# Mutating a nanobody against a bacterial HPt domain-containing protein

The target is a bacterial HPt domain-containing protein: MNELKYDIKKIVEFLGGGIDETIIASLIGIFVSSVNDEFPAFAEAVAADDRSAIHKIGHKLKGSSANLGFEYFRKLCEDLEQHARNDLDFDYKAAFEQLGTEKQSIEEWFDSVKADYGL

The starting nanobody, numbered sequentially along its chain: EVQLVESGGGLVEAGGSLRLSCVASGLTFSNYNMAWFRQVPGQEREFVSHISWNGRNIYYADSVKGRFTISRDNAKNAMYLQMNELKPDDTAVYYCAARDKDGLFVINPRAPDFWGQGTQVTVSS

Here is the predicted structure of the unmutated complex.
């Protein structure tokens, strides 16, 4: 049972309150769109073991996910980024698969609530 | 080296106005989302306002909406916060913050790449 891991009200609380839920929903939409745009290049970088590209894309997605408090997504991006930045052996494919699963979780959740905010 | 330098803080009576400036150096300013945060001692930094790298996306915290106006001038490497109808609750150190445009926006105090040193705003009752 996938209960309440994601909740716009909790994101507002994470940010300290005082931000309109409609604004937060709009920003989540921008985040999801950005992840979808980057994911093909990220997958290609992982498949090619392109440490420079893994580092660059991982850094970008870590930053945008941190803004919204998507902490597990952020941590997976950070793991990919830091290992690639330091040219370390690491199971990049396994970590990227977990990231893809988390991406899908966020998308499915957001799809289920976005109509409440006119999106 | 990147520097963000705030100015324009000071002491003002409730109902008054101040205009804060943040001047950036050591970065390509037009590639950065910019934000204002504020902090009261003993509390975490609180989001105030955001303006995107191209100036098209502007957001305000609910507590300042309608009273504060954020703007930027990319030619001068500067961001501004016009603060009207100031209240004692607006008393804080105000910080300029920057995140490159790939980060999409800046609304979380953990998101910025760079911070300024802060400028004190004190609103007397």

Every structure, gain and loss described here is a computational estimate, not a measurement.

## Trial 1

How does D102→V in the binder's CDR3 loop alter recognition of the target?

Predicted recognition worsens sharply, so the starting design remains the reference, the best so far. D102 rests against target K60, whereas the variant has no reliably modelled pose. Losing a negative charge near lysine may matter in this version of the loop.

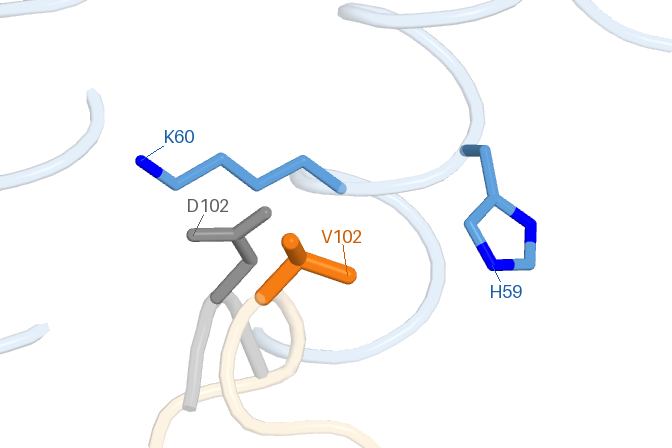
D102→V, with the old side chain gray, the new one orange, and target H59 and K60 blue. Each close-up shows one of several predicted models, with close polar atoms joined by dashes; the text goes by what most predictions agree on, which may be fewer bonds.

## Trial 2

Would the I107→T variant be preferred over the reference?

No, the reference is predicted to bind far better. In CDR3, I107 touches target L15 and L27, and its backbone hydrogen-bonds to target N67. The variant cannot be placed confidently; threonine's hydroxyl probably suits the two leucines poorly.

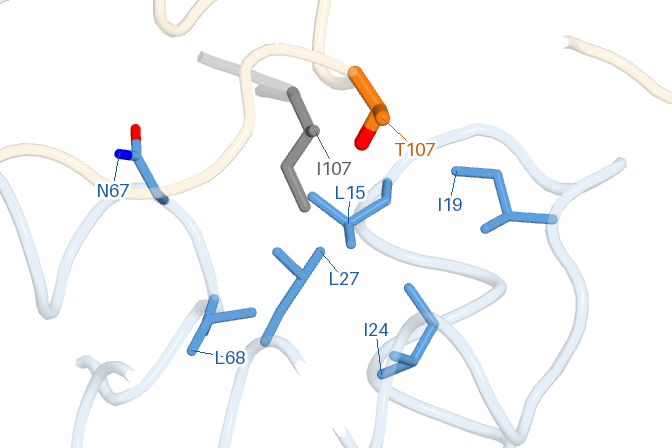
I107→T near target L15, L27 and N67.

## Trial 3

What does Y59→R in CDR2 do to affinity?

It greatly lowers predicted affinity. Binder Y59 lies against target I23 and L27. No dependable pose emerges with arginine, plausibly because a charged, flexible chain covers this hydrophobic patch less well than a ring.

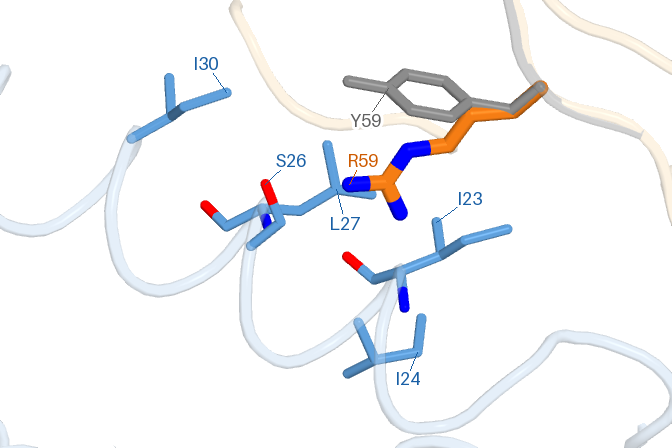
Y59→R, overlaid on the reference pose, near target I23 and L27.

## Trial 4

How does N108→Y in CDR3 affect recognition?

Modelled recognition becomes much worse. N108 nestles against target F14, L15 and N67, hydrogen-bonding to the A66 backbone and, through its own backbone, to N67. Tyrosine may be too large for this arrangement, though its placement is uncertain.

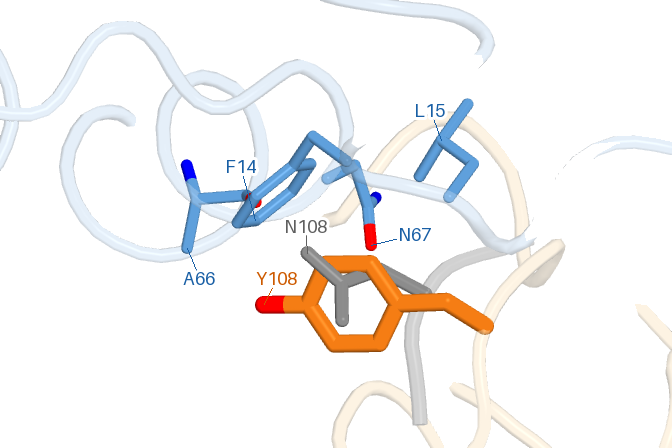
N108→Y beside target F14, L15, A66 and N67.

## Trial 5

Would G103→T in CDR3 engage the target better than the reference?

No, predicted binding is weaker. G103 only grazes target S64 and N67, and the variant's pose is unresolved. Threonine branches close to the backbone, which might disturb a loop shape that glycine allows.

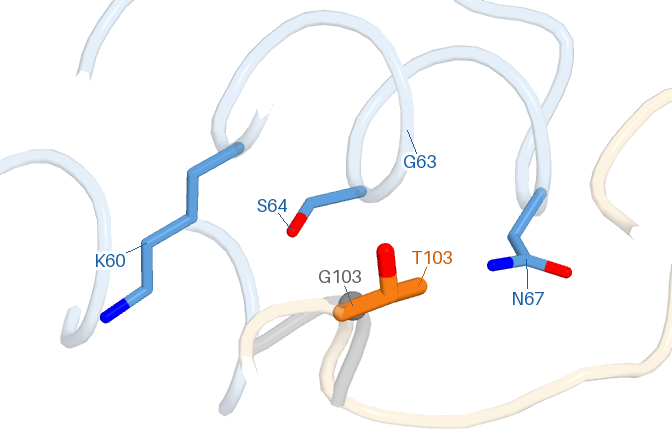
G103→T near target G63, S64 and N67.

## Trial 6

What does N108→T do to affinity?

It lowers computed affinity, though less severely than tyrosine does. Without a trustworthy pose, one can only infer that threonine, although polar, is too short to reproduce asparagine's hydrogen bond to the target's A66 backbone.

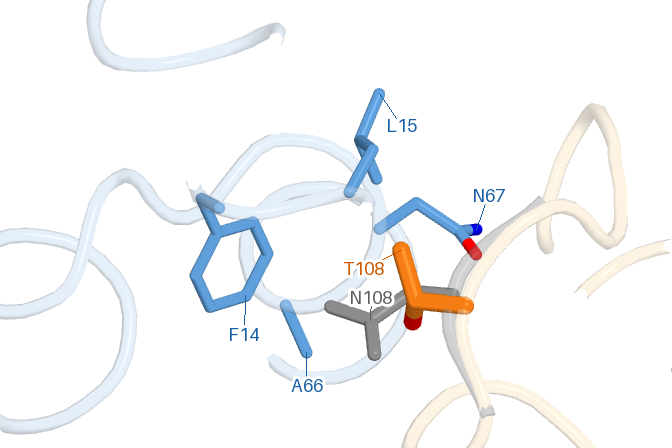
N108→T beside target F14, L15, A66 and N67.

## Trial 7

How does G103→Y/I107→V alter recognition?

Predicted recognition improves, and this variant becomes the reference. Where glycine offers little contact, Y103 lies against target H59, K60 and G63, hydrogen-bonds to H59, and bonds through its backbone to N67. V107 keeps the hydrophobic contacts with target L15 and L27 but loses the backbone bond to N67, as does binder N108.

Elsewhere, binder R99 gains a hydrogen bond to the target's G63 backbone, and binder D62 meets target D20, a potentially repulsive pairing. Tyrosine's added contacts are a plausible source of the gain, but this trial does not separate the mutations.

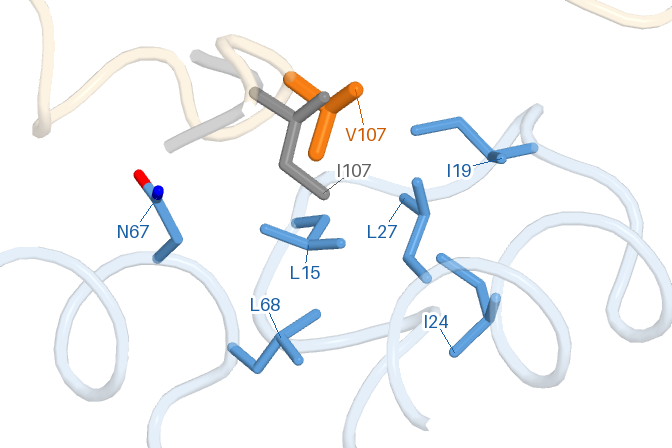
I107→V near target L15, L27 and N67.

## Trial 8

Would D102→V/Y103→S be preferred over the reference?

No, the reference is expected to bind much better. D102 and Y103 both touch target K60, and Y103 also bonds to H59. Serine probably cannot span that surface, but the variant has no clear pose, and either mutation could contribute.

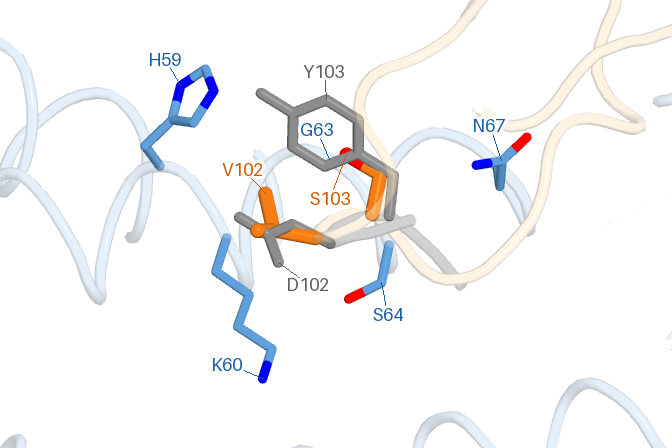
D102→V/Y103→S near target H59, K60 and G63.

## Trial 9

What does D100→E/D102→V in CDR3 do to affinity?

Predicted affinity falls steeply. D100 has no lasting target contact, while D102 touches target K60. Neither replacement can be located with confidence, so the contacts leave the size of this loss unexplained.

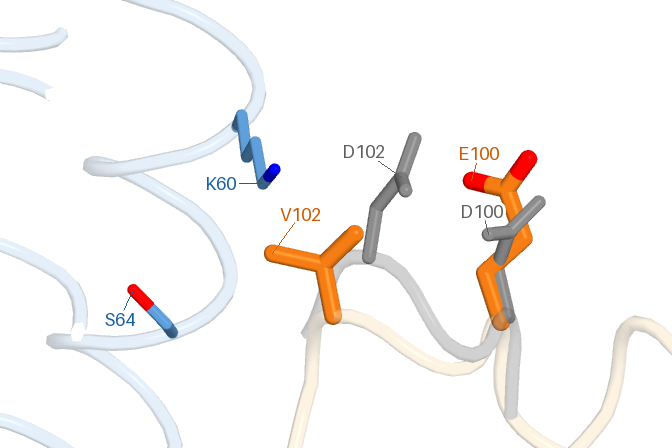
D100→E/D102→V, overlaid on the reference pose, near target K60 and S64.

## Trial 10

How does F105→T/R110→K in CDR3 change recognition?

Computed recognition deteriorates greatly, leaving no reliable pose. F105 sits against target L27, N67 and L68, with a backbone hydrogen bond to N67. R110 touches target F14 and bonds to its backbone. Threonine gives up a broad nonpolar face, and lysine lacks arginine's branched hydrogen-bonding group; either loss could matter.

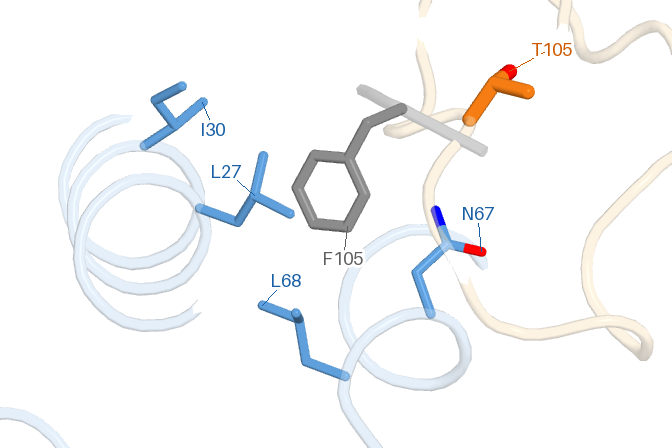
F105→T among target L27, I30, N67 and L68.

## Trial 11

Would D100→E/P112→V be preferred for engaging the target?

Yes, it is predicted to bind better, and both mutations enter the reference. Neither CDR3 position holds a steady target contact before or after, so direct contacts do not explain the gain. Replacing proline, which constrains the backbone, might let the loop settle differently, but the glutamate could also contribute.

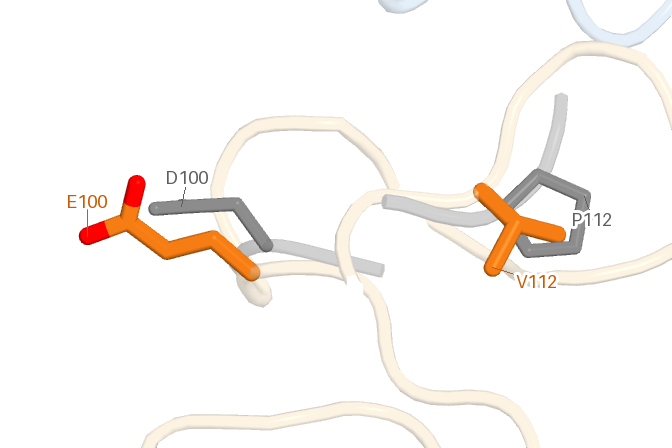
D100→E/P112→V, with no target residue close enough to draw.

## Trial 12

What does Y103→F/F105→L do to affinity?

It cuts modelled affinity sharply. Y103 hydrogen-bonds to target H59, and F105 contacts target L27, I30, N67 and L68. These seemingly conservative mutations remove a hydroxyl and an aromatic ring, respectively. With the variant's pose uncertain, either feature may be important.

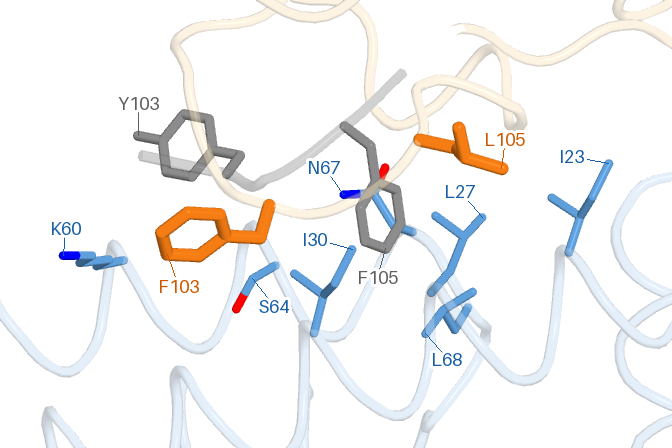
Y103→F/F105→L, overlaid on the reference pose, near target L27, K60, N67 and L68.

## Trial 13

How does R99→Y/L104→F in CDR3 alter recognition?

Predicted recognition is far poorer, with no convincing pose. R99 hydrogen-bonds to target N67 and the G63 backbone, while L104 fits among target I30, F31, S34 and S64. Tyrosine may fail to replace arginine's bonds, phenylalanine may crowd leucine's site, or both.

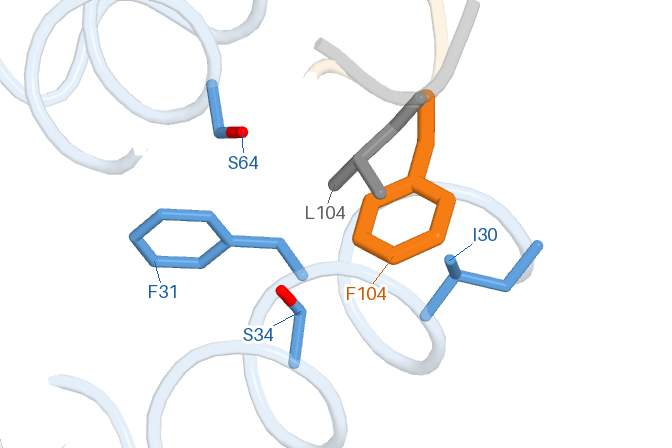
L104→F among target I30, F31, S34 and S64.

## Trial 14

Would Y103→G/N108→A be favored over the reference?

No, the reference is predicted to bind better. G103 surrenders tyrosine's contacts with target H59, K60 and G63 and merely brushes S64 and N67. A108 touches target N67 and makes a backbone bond to it, but loses F14, L15 and the bond to A66.

Binder R99 and R110 also lose their bonds to the target backbone, and L104 loses target F31. Binder V107 regains its bond to target N67, and R110 forms a salt bridge with target E71, but these apparently do not compensate.

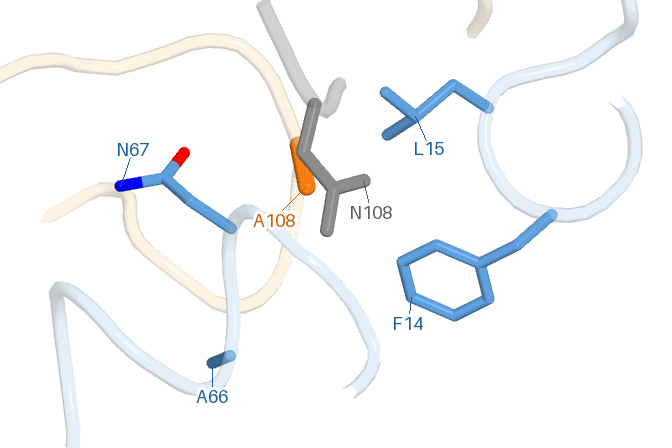
N108→A beside target F14, L15, A66 and N67.

## Trial 15

What does D102→V do to affinity in the current reference?

It raises predicted affinity and is carried forward. Aspartate rests against target K60, whereas valine hardly reaches it, so the contacts offer no explanation.

The same mutation fares badly in trial 1. Moreover, the much poorer variant in trial 9 differs from this one only in having proline at 112. Binder position 112 therefore appears to influence whether valine suits 102, perhaps through loop shape.

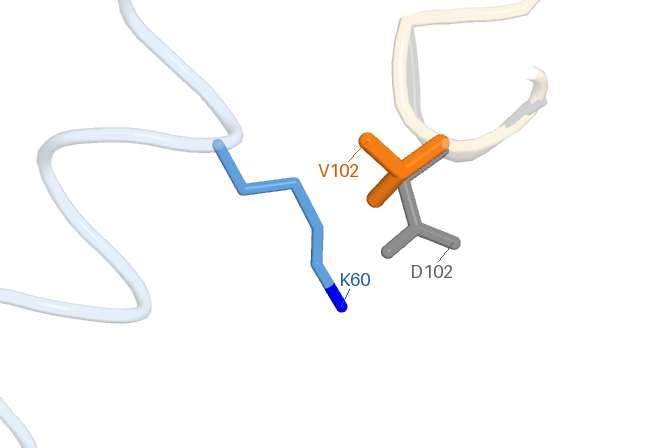
D102→V near target K60.

## Trial 16

How does V102→D/N108→L affect recognition?

Modelled recognition worsens greatly, and the pose becomes uncertain. Aspartate returns near target K60, undoing the preceding mutation. Leucine resembles asparagine in size, but its side chain cannot hydrogen-bond to the target's A66 backbone. Both changes may contribute.

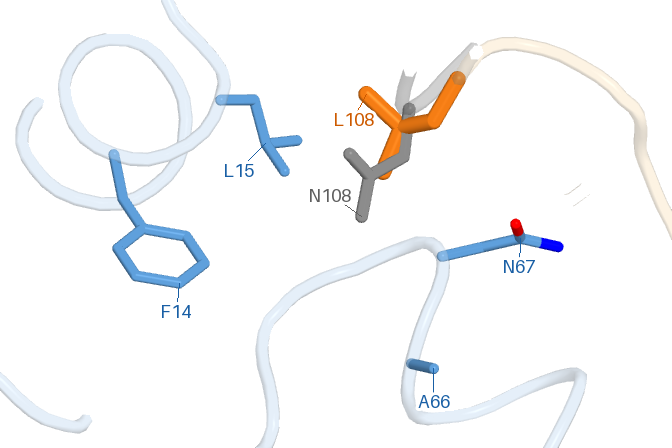
N108→L beside target F14, L15, A66 and N67.

## Trial 17

Would L104→Y/F105→Y be preferred over the reference?

No, the reference is predicted to bind far better. L104 and F105 cover a largely hydrophobic surface that includes target L27, I30, F31 and L68. The variant cannot be positioned reliably; extra bulk at 104 or the cost of burying hydroxyls may be responsible.

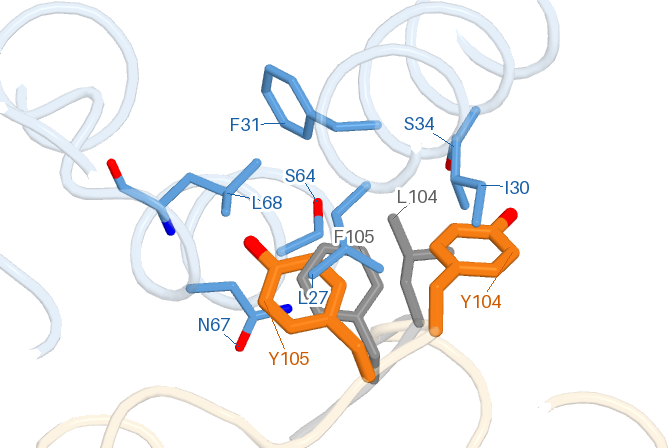
L104→Y/F105→Y, overlaid on the reference pose, near target L27, I30, F31 and L68.

## The final design and what the target favors

The best design comes from trial 15. It carries D100→E/D102→V/G103→Y/I107→V/P112→V, has a confidently modelled interface, and is predicted to bind far better than the start.

Its sequence: EVQLVESGGGLVEAGGSLRLSCVASGLTFSNYNMAWFRQVPGQEREFVSHISWNGRNIYYADSVKGRFTISRDNAKNAMYLQMNELKPDDTAVYYCAAREKVYLFVVNPRAVDFWGQGTQVTVSS

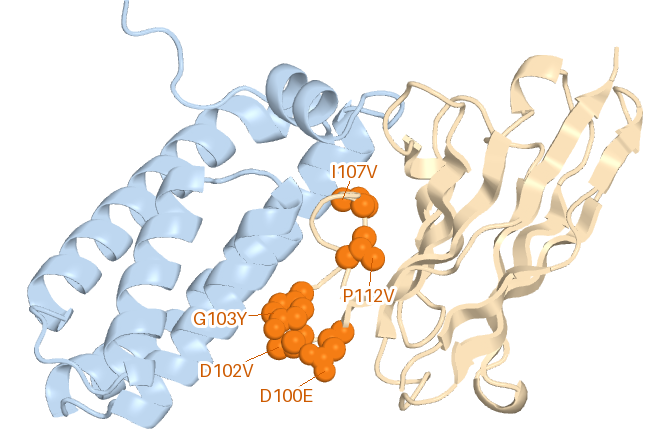
The final complex, with the target pale blue, the binder pale orange and side chains that differ from the start as orange spheres.

The predictions favor a CDR3 that covers the target's helices with well-fitted hydrophobic side chains: leucine at 104 against target I30 and F31, phenylalanine at 105 against L27 and L68, and an aliphatic residue at 107 against L15 and L27. Binder Y59 extends this surface to target I23, and framework F47 to target I19.

They also favor precisely placed hydrogen bonds: binder Y103 to target H59, R99 to target N67 and the G63 backbone, N108 to the A66 backbone, and R110 to the F14 backbone. The binder's own backbone at 103 and 105 bonds to target N67. E100, V102 and V112 are favored as a combination despite making little or no contact.

The predictions argue against arginine at binder position 59, threonine at 103 or 107, and valine at 102 while proline remains at 112. Every variant replacing N108 fares worse. So does every variant replacing R99, L104, F105 or R110, although these change only in paired mutations, leaving their individual requirements less certain.